# Swap by swap: a nanobody against NrdH-redoxin

Our target was NrdH-redoxin from Bacillales: MSSSKKIVLWSRKGCQACQELKAFLAEKGYSYENVDVEGRDYLRDILELKYGVRHVPVVEIGSHGIYEGITDSDFARIERLLSGSERSGGES

The starting nanobody, numbered sequentially rather than by an antibody scheme: QVQLVESGGALVQPGGSLRLSCAASGFTSSHTVTRWYRQAPGKEREWVAGINPKIGYIKYEDSVKGRFTISRDDARNTVYLQMNSLKPEDTAVYYCAKIELGFGYRFDGYWGQGTQVTVSS

Structure prediction before any mutation:
């Protein structure tokens, strides 16, 4: 379900952790933009620039250009940011 | 107003060194990356090096590794590119770019006007 928070999921084909995150987001009713990095090294370059990692999944949560990236599939942190965050995903 | 000004380009002999500067002003706080690019005559612009100070990340294009070093001076809001062991194939206009990294793969990029580096006897 679309809300004031936006979600981007960086993923690839054949990634079990990516499928688990997609299932989690769908179960909770959250819509997300999927960014498929399969065969697109330039997208992995962007992840490395932003977070210092080249692996997926990476979940980004935020609004109005203020966002956080979760690179370790921490479902509890993802849920906390989505369900309890009136703080726009971090004011850093 | 966002501004980027490169400086330090010059004519130098092969084996020589130069330090390029990229001075920035007018940027707001956010996730930002500074990247150096270069463009030789008749070729496409290519990436050379980049730095994301928020995460301590620095990366170099393979052909300049070990010869070029990117660094920063936070007090002057300036990023440097130290270029050692210069070769004729390093001849190019060098550009700095600031990239404000947005949500997903969205970003806003800002470019300087470039500074000419010429490596020739």
């Amino acid at each position: 379900m679309s809300s004031s928070k936006k979600i981007v999921l960086w993923s690839r084909k054949g990634c079990q952790a990516c499928q688990e995150l997609k299932a989690f987001l769908a179960e909770k009713g959250y819509s997300y933009e999927n960014v498929d990095v399969e065969g697109r090294d330039y997208l992995r370059d962007i992840l490395e620039l932003k977070y210092g990692v080249r692996h997926v999944p990476v979940v980004e949560i935020g609004s109005h250009g203020i966002y956080e990236g979760i690179t370790d599939s921490d479902f509890a942190r993802i849920e906390r940011l989505l369900s309890g965050s009136e703080r726009s995903g971090g004011e850093s | 107003q966002v501004q980027l000004v490169e400086s330090g380009g010059a004519l130098v002999q092969p084996g020589g060194s130069l330090r390029l500067s990229c001075a920035a002003s007018g940027f707001t706080s956010s996730h930002t990356v500074t990247r150096w690019y270069r463009q030789a005559p008749g070729k496409e612009r290519e990436w050379v090096a980049g730095i994301n100070p928020k995460i301590g990340y620095i990366k170099y294009e393979d052909s300049v590794k070990g010869r070029f070093t990117i660094s920063r001076d936070d007090a002057r809001n300036t990023v440097y590119l130290q270029m050692n062991s210069l070769k004729p194939e390093d001849t190019a206009v060098y550009y700095c770019a600031k990239i404000e990294l947005g949500f997903g793969y969205r970003f806003d990029g800002y470019w300087g006007q470039g500074t000419q580096v010429t490596v020739s006897s």

Every structure and outcome here is a computational prediction, and nothing was measured at the bench.

## G102D+G109F

Let's begin with G102D+G109F, a pair of swaps in the binder's CDR3 that gave a predicted gain over the starting design. Gly102 had made backbone hydrogen bonds to the target's Lys50 and Tyr67. Asp102 kept the Lys50 bond, while its side chain lay against target His64 and hydrogen-bonded to it and to the backbone of Gly65. Phe109 found no steady partner.

Elsewhere, binder His31 engaged Lys50 and Tyr67, binder Leu101 lost its backbone bond to Tyr67, and binder Arg106 lost a salt bridge to target Glu33. This variant alone could not divide the credit between the swaps. It became the parent, the running best against which we compare what follows.

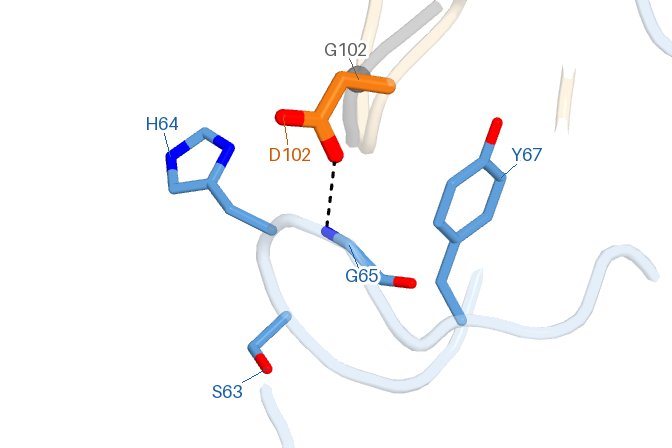
G102D beside target Ser63, His64, Gly65 and Tyr67, with the old residue in gray, the new one in orange and the target's residues in blue. The close-ups each come from a single predicted structure, whose polar contacts are dashed; the discussion ignores those that don't recur across predictions.

## Y105M

Y105M, also in CDR3, left predicted binding essentially unchanged. Methionine touched the same target residues as tyrosine had: Trp10, Val35 and Leu43. That suggests this hydrophobic patch could accept a flexible nonpolar chain about as readily as a ring. The parent kept Tyr105.

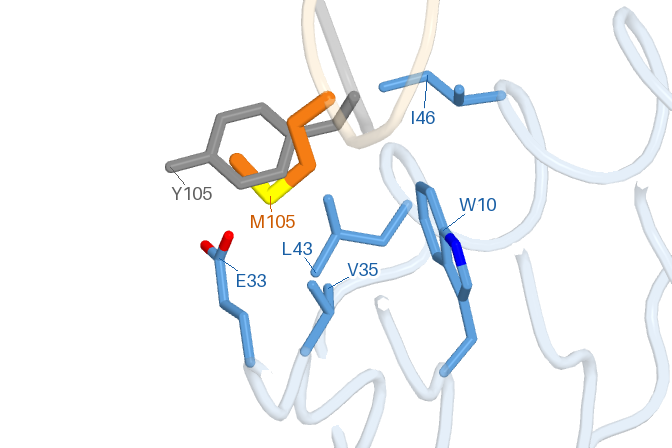
Y105M with target Trp10, Glu33, Val35, Leu43 and Ile46.

## L101P

The CDR3 swap L101P was predicted to destabilize the complex. Leucine had rested on Leu49 and Lys50 in a target helix, whereas proline reached only Lys50. Binder His31 also lost its hold on Lys50 and on target Tyr67. Proline is shorter and restricts the backbone, so it may have both uncovered nonpolar surface and disturbed the neighboring loop.

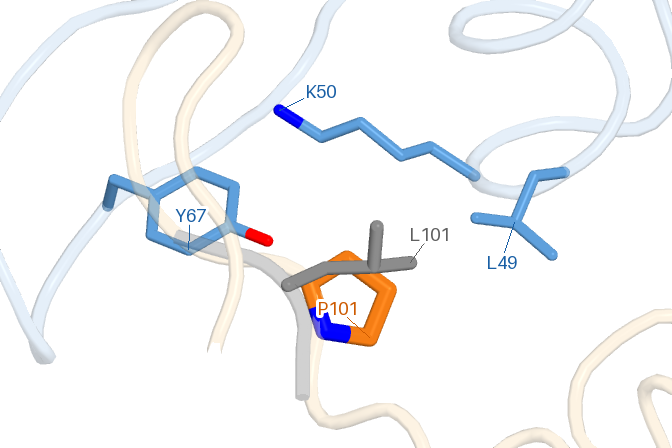
L101P near target Leu49, Lys50 and Tyr67.

## L101Q

At the same position, L101Q brought a large predicted loss. No reliable bound arrangement emerged, so we have no new contacts to inspect. Glutamine is roughly leucine's size but ends in a polar amide, and a reasonable inference is that the surface at target Leu49 and Lys50 suited a hydrocarbon better.

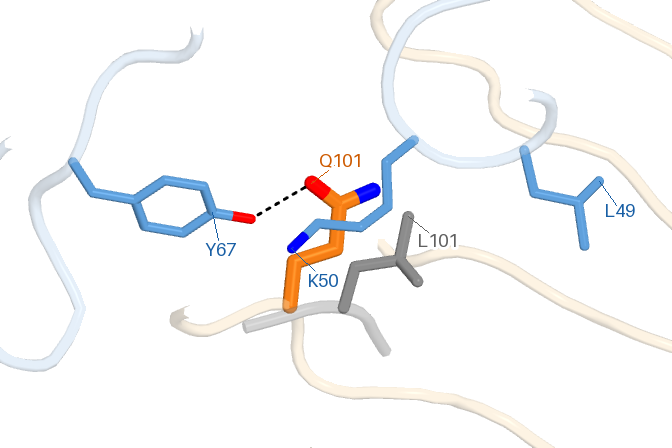
L101Q with target Leu49, Lys50 and Tyr67.

## H31Y

Over in CDR1, H31Y was computed to be unfavorable. His31 had touched the target's Lys50 and Tyr67, hydrogen-bonding to the Lys50 backbone and to Tyr67. Tyrosine kept the backbone bond and still leaned on Tyr67, but gave up the Tyr67 hydrogen bond and the packing against Lys50. The smaller imidazole ring probably placed its polar atoms better between these partners.

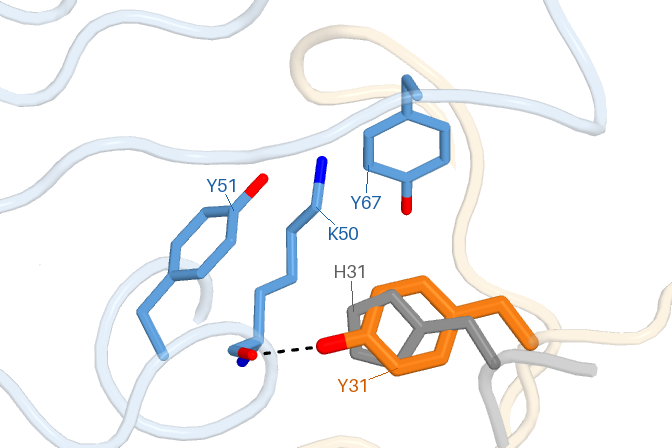
H31Y alongside target Lys50, Tyr51 and Tyr67.

## V33A

Staying in CDR1, V33A was predicted to stabilize the complex. Both valine and alanine touched target Leu49, so we have to look at the neighbors. Binder Arg35 gained a salt bridge to target Asp45, binder Ile55 reached target Lys50, and binder Leu101 reached target Ile46. In exchange, the binder's His31 and Asn52 lost their contacts with Lys50.

Perhaps the smaller side chain let the nanobody settle more comfortably against the helix. Ala33 joined Asp102 and Phe109 in the new parent.

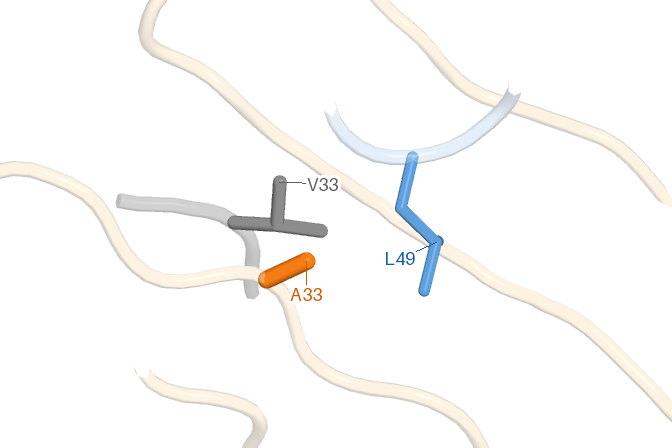
V33A facing target Leu49.

## A33Y

With A33Y, the result was a large predicted loss. Tyrosine still met target Leu49, and binder His31 gained packing against target Tyr67. However, binder Arg35 lost its salt bridge to Asp45, and the binder's Ile55 and Ile99 came away from Lys50 and Leu49, respectively. Notice the order: alanine ahead of valine, and tyrosine well behind alanine. It suggests that bulk here held the surrounding residues off the helix.

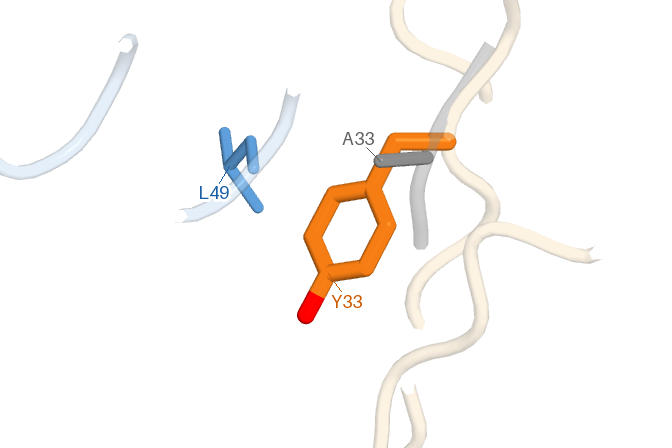
A33Y facing target Leu49.

## H31Y with Ala33 in place

H31Y came up again, now in the Ala33 parent, and was computed to be strongly unfavorable. Histidine's remaining contact, a hydrogen bond to target Tyr67, gave way to a bond from tyrosine to the backbone of target Lys50. Binder Ile99 moved from target Leu49 to Ile46, while the binder's Ile55 lost Lys50 and its Leu101 lost Ile46. The larger ring seems to have undone some of the packing that arrived with Ala33, which could explain the steeper cost.

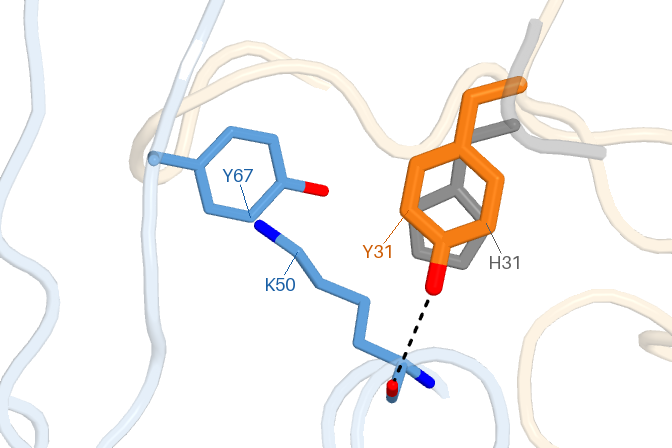
H31Y beside target Lys50 and Tyr67.

## D102G

Restoring the starting glycine with D102G produced a predicted loss. The backbone bond to target Lys50 survived, but the contacts with target His64 and Gly65 disappeared, and binder Phe103 lost touch with target Ile7. Because Phe109 stayed in the binder, this variant isolated the aspartate. It contributed in its own right, probably by fastening CDR3 to the target's His64 loop.

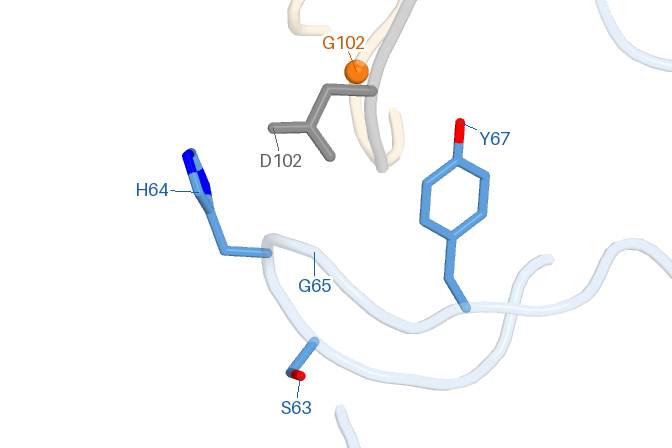
D102G next to target Ser63, His64, Gly65 and Tyr67.

## R106N

Further along CDR3, R106N was computed to be favorable. Neither the parent's arginine nor the new asparagine made lasting contact with the target; recall that the salt bridge to target Glu33 had already gone in the first variant. The contacts do not explain this result. Asn106 was carried forward, so the parent now held Ala33, Asp102, Asn106 and Phe109.

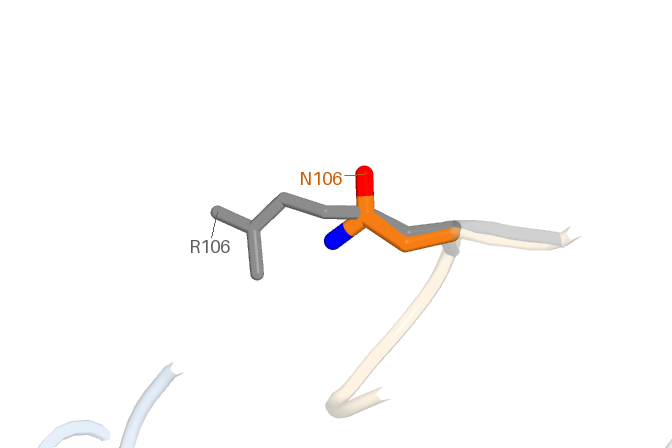
R106N, with no target residue near enough to be drawn.

## G104M

G104M was predicted to destabilize the complex severely. This CDR3 glycine had hydrogen-bonded through its backbone to the target's Lys50 and Glu60. Methionine lost those bonds and instead lay against target Lys6, Val8, Glu60, Gly62, Ser63 and Tyr67, with the nanobody shifting position. Binder Tyr105 gained Val8, but the binder's His31, Ile55 and Ile99 all lost contacts.

So a side chain can touch plenty of target and still be costly. Glycine probably allowed a close backbone approach that left no room for methionine.

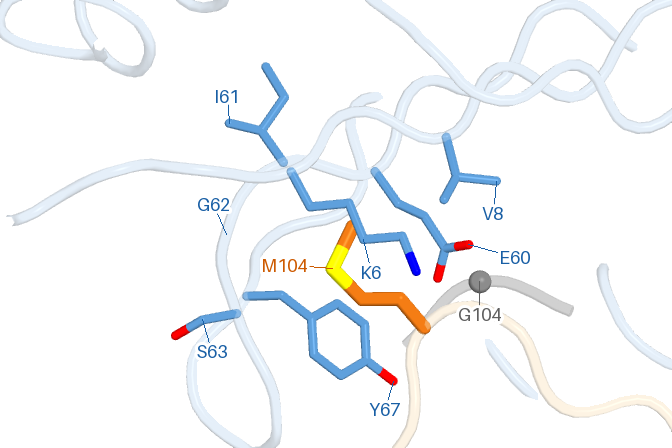
G104M among target Lys6, Val8, Glu60, Ile61, Gly62, Ser63 and Tyr67.

## L101M+D102T

A large predicted loss followed L101M+D102T. Met101 retained target Leu49 and Lys50 but missed Ile46. Thr102 retained the backbone bond to Lys50 but none of aspartate's contacts with target His64 and Gly65. Binder Arg35 also parted from target Asp45, and binder Ile55 from Lys50, although binder Tyr105 picked up target Trp10. Both swapped positions gave something up, so we cannot blame either alone.

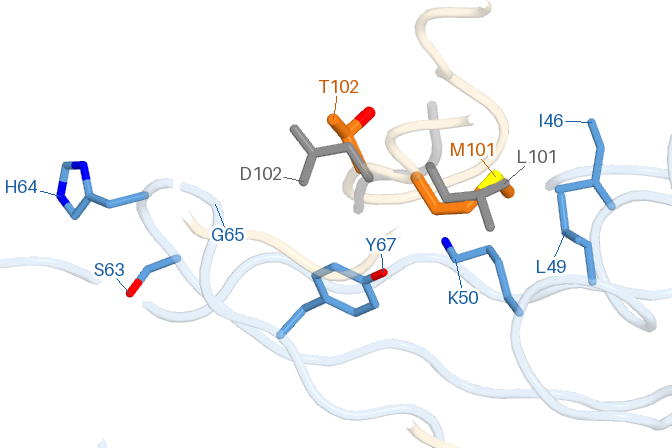
L101M+D102T with target Ile46, Leu49, Lys50, Ser63, His64, Gly65 and Tyr67.

## R35Y

Back in CDR1, R35Y was computed to be highly unfavorable. Arginine had lain against the target's Asp45 and Leu49 and formed a salt bridge with Asp45. Tyrosine kept only Leu49. The binder's Ile99 and Leu101 lost contacts with the helix, and its Tyr105 lost a hydrogen bond to target Tyr42 while gaining Trp10. The likely lesson is that a neutral ring could not replace a positive charge opposite Asp45.

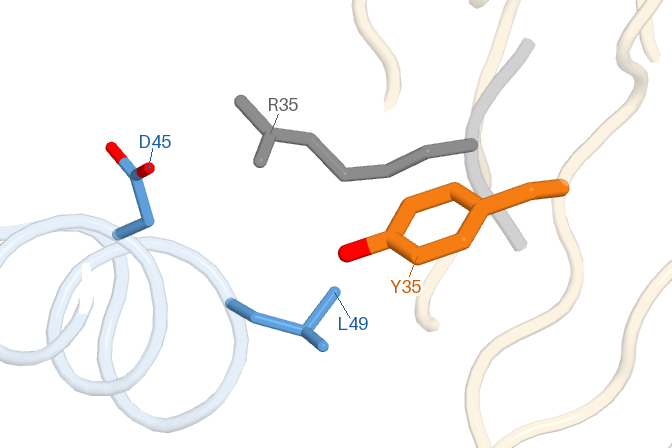
R35Y opposite target Asp45 and Leu49.

## G104A+F107L

The CDR3 pair G104A+F107L gave a steep predicted loss, and the variant could not be placed on the target with confidence. In the parent, Gly104 had made its backbone bonds to target Lys50 and Glu60, and Phe107 had covered target Tyr42, Leu43 and Ile46. Even a methyl group might have crowded position 104, or leucine might have covered the helix less well. The variant did not separate these possibilities.

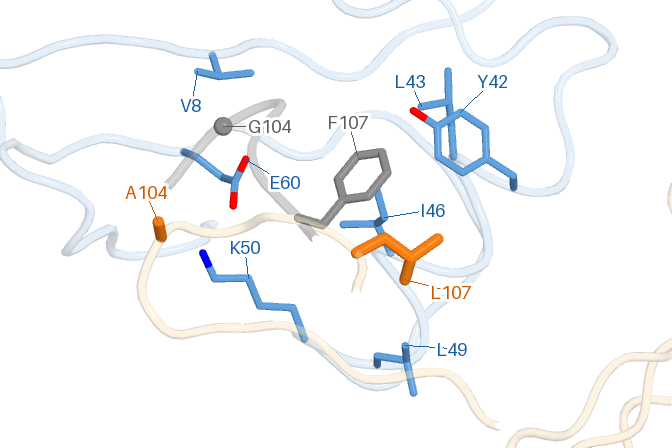
G104A+F107L with target Val8, Tyr42, Leu43, Ile46, Leu49, Lys50 and Glu60.

## R35Y+F103E

R35Y+F103E was predicted to destabilize the complex greatly, leaving its geometry uncertain. In the parent's CDR3, Phe103 had nestled among the target's Val8, Glu60, Ile61 and Tyr67 on the strands and Lys6, Gly62 and Ser63 in loops. Glutamate there would replace a broad ring with a negative charge near Glu60. That sounds costly, but R35Y had already caused a large predicted loss alone, so glutamate's share is unknown.

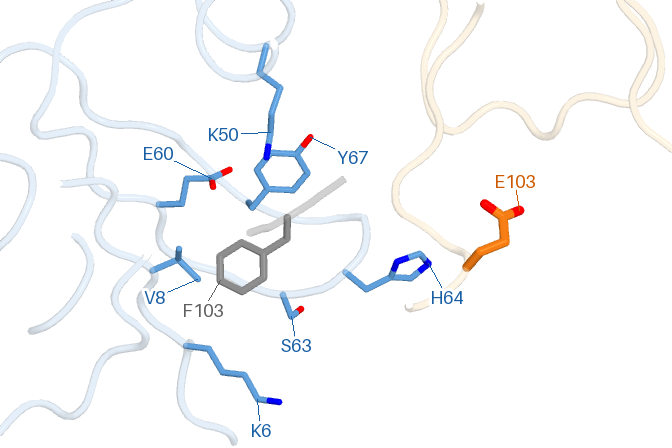
F103E, with the variant laid onto the earlier design's pose, near target Lys6, Val8, Lys50, Glu60, Ser63, His64 and Tyr67.

## F103M+Y105G

For F103M+Y105G, the predicted loss was large, and no trustworthy bound structure was obtained. The swaps removed the Phe103 ring along with Tyr105, which had touched target Val35 and Leu43 and hydrogen-bonded to Tyr42. Methionine had been tolerated at 105 in an earlier parent, but glycine offers no side chain to cover that patch. Lost packing at either position, or both, could have been responsible.

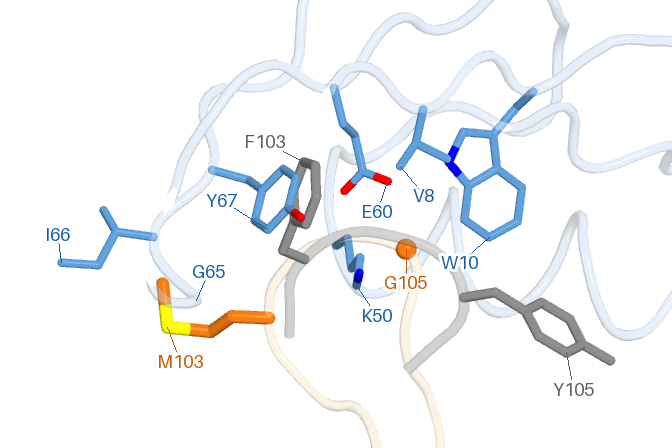
F103M+Y105G with target Val8, Trp10, Lys50, Glu60, Gly65, Ile66 and Tyr67.

## F103N

On its own, F103N was computed to be very unfavorable. Where phenylalanine had spread across the target's strands and loops, asparagine only grazed Tyr67. The binder's Asp102, Tyr105 and Phe107 picked up contacts with target Gly65, Glu33 and Trp10, respectively, but its His31, Ile99 and Leu101 lost others. Here position 103 was isolated, and the result suggests its large nonpolar ring was an anchor that a small amide could not replace.

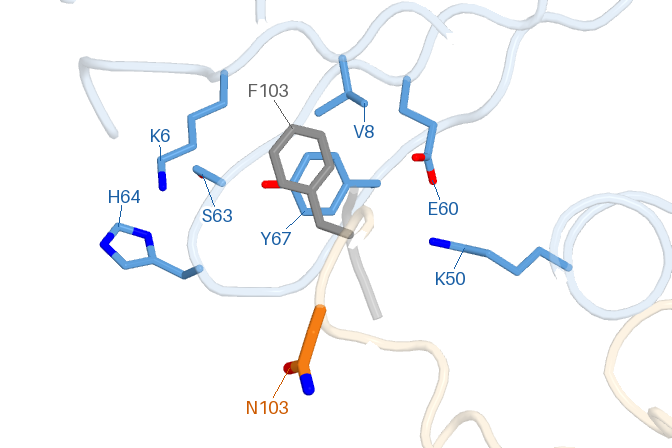
F103N near target Lys6, Val8, Lys50, Glu60, Ser63, His64 and Tyr67.

## D102G with Asn106 in place

Repeated in the Asn106 parent, D102G brought a large predicted loss. Once more, glycine kept the backbone bond to target Lys50 and lost His64 and Gly65. Binder Leu101 regained a backbone bond to target Tyr67, while binder Phe103 slipped off target Ser63. Aspartate was thus preferred in both parents, though the contacts do not show clearly why the cost was greater here.

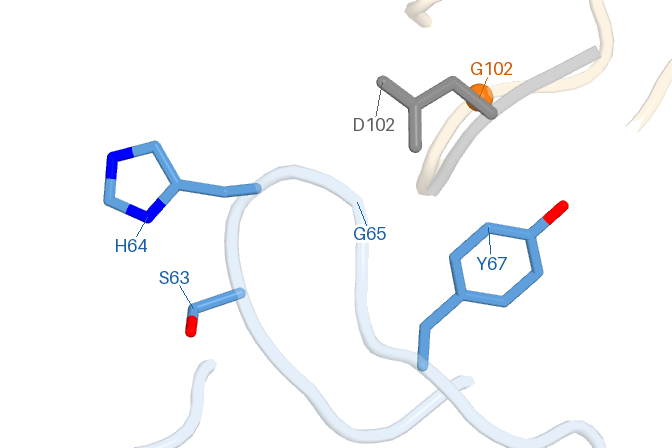
D102G beside target Ser63, His64, Gly65 and Tyr67.

## I55D+D102N

I55D+D102N was predicted to destabilize the complex substantially, with no dependable placement of the nanobody. Ile55, in CDR2, had rested against target Lys50 and Tyr51, and aspartate would put a charge into that packing. Asn102 resembles aspartate in shape but changes the charge and hydrogen-bonding pattern offered to target His64 and Gly65. Either could have mattered, and neither swap was tried alone.

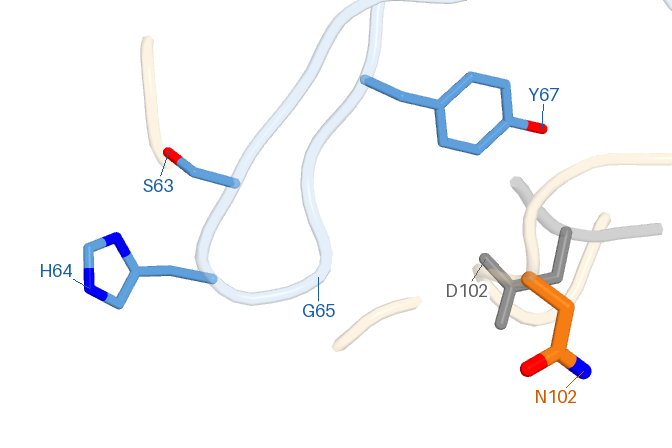
D102N near target Ser63, His64, Gly65 and Tyr67.

## V33A+G102D+R106N+G109F

The best design overall carried V33A+G102D+R106N+G109F. It showed a large predicted gain over the starting nanobody, with a confidently modelled interface.

Its sequence: QVQLVESGGALVQPGGSLRLSCAASGFTSSHTATRWYRQAPGKEREWVAGINPKIGYIKYEDSVKGRFTISRDDARNTVYLQMNSLKPEDTAVYYCAKIELDFGYNFDFYWGQGTQVTVSS

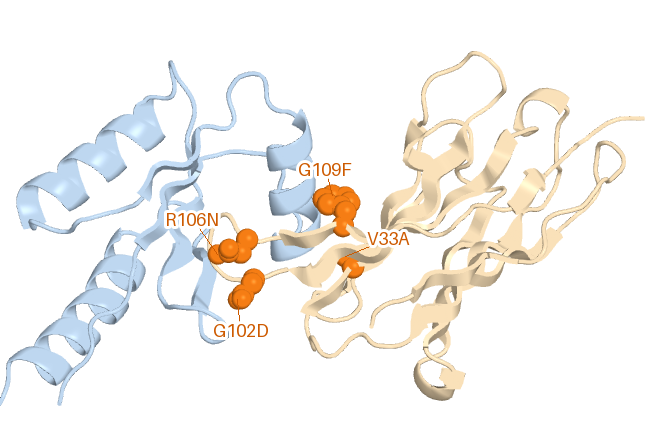
The whole final complex, with the target in pale blue, the binder in pale orange and the side chains that differ from the start as orange spheres.

So what does this target want from a binder? Along its helix, the predictions favored close nonpolar packing beside a charge pair: a small Ala33 against target Leu49, a hydrophobic Leu101 across target Ile46, Leu49 and Lys50, and a positive Arg35 opposite target Asp45. The binder's Ile55, Tyr57, Ile99, Phe107 and Phe109 extended that packing in the final model, and its Lys59 paired with target Glu48, though none was tested alone.

Toward the target's strands and loops, the predictions favored a CDR3 with Asp102 hydrogen-bonding to target His64 and Gly65, a broad aromatic Phe103, and Gly104 bringing its backbone up to target Lys50 and Glu60. Binder position 105 accepted tyrosine or methionine, and asparagine beat arginine at 106 for reasons the contacts did not reveal.

As for what to avoid in the binder, the predictions argued against tyrosine at 31 or 35, bulk at 33 or 104, proline or a polar amide at 101, removing the aspartate at 102, and a small polar side chain at 103.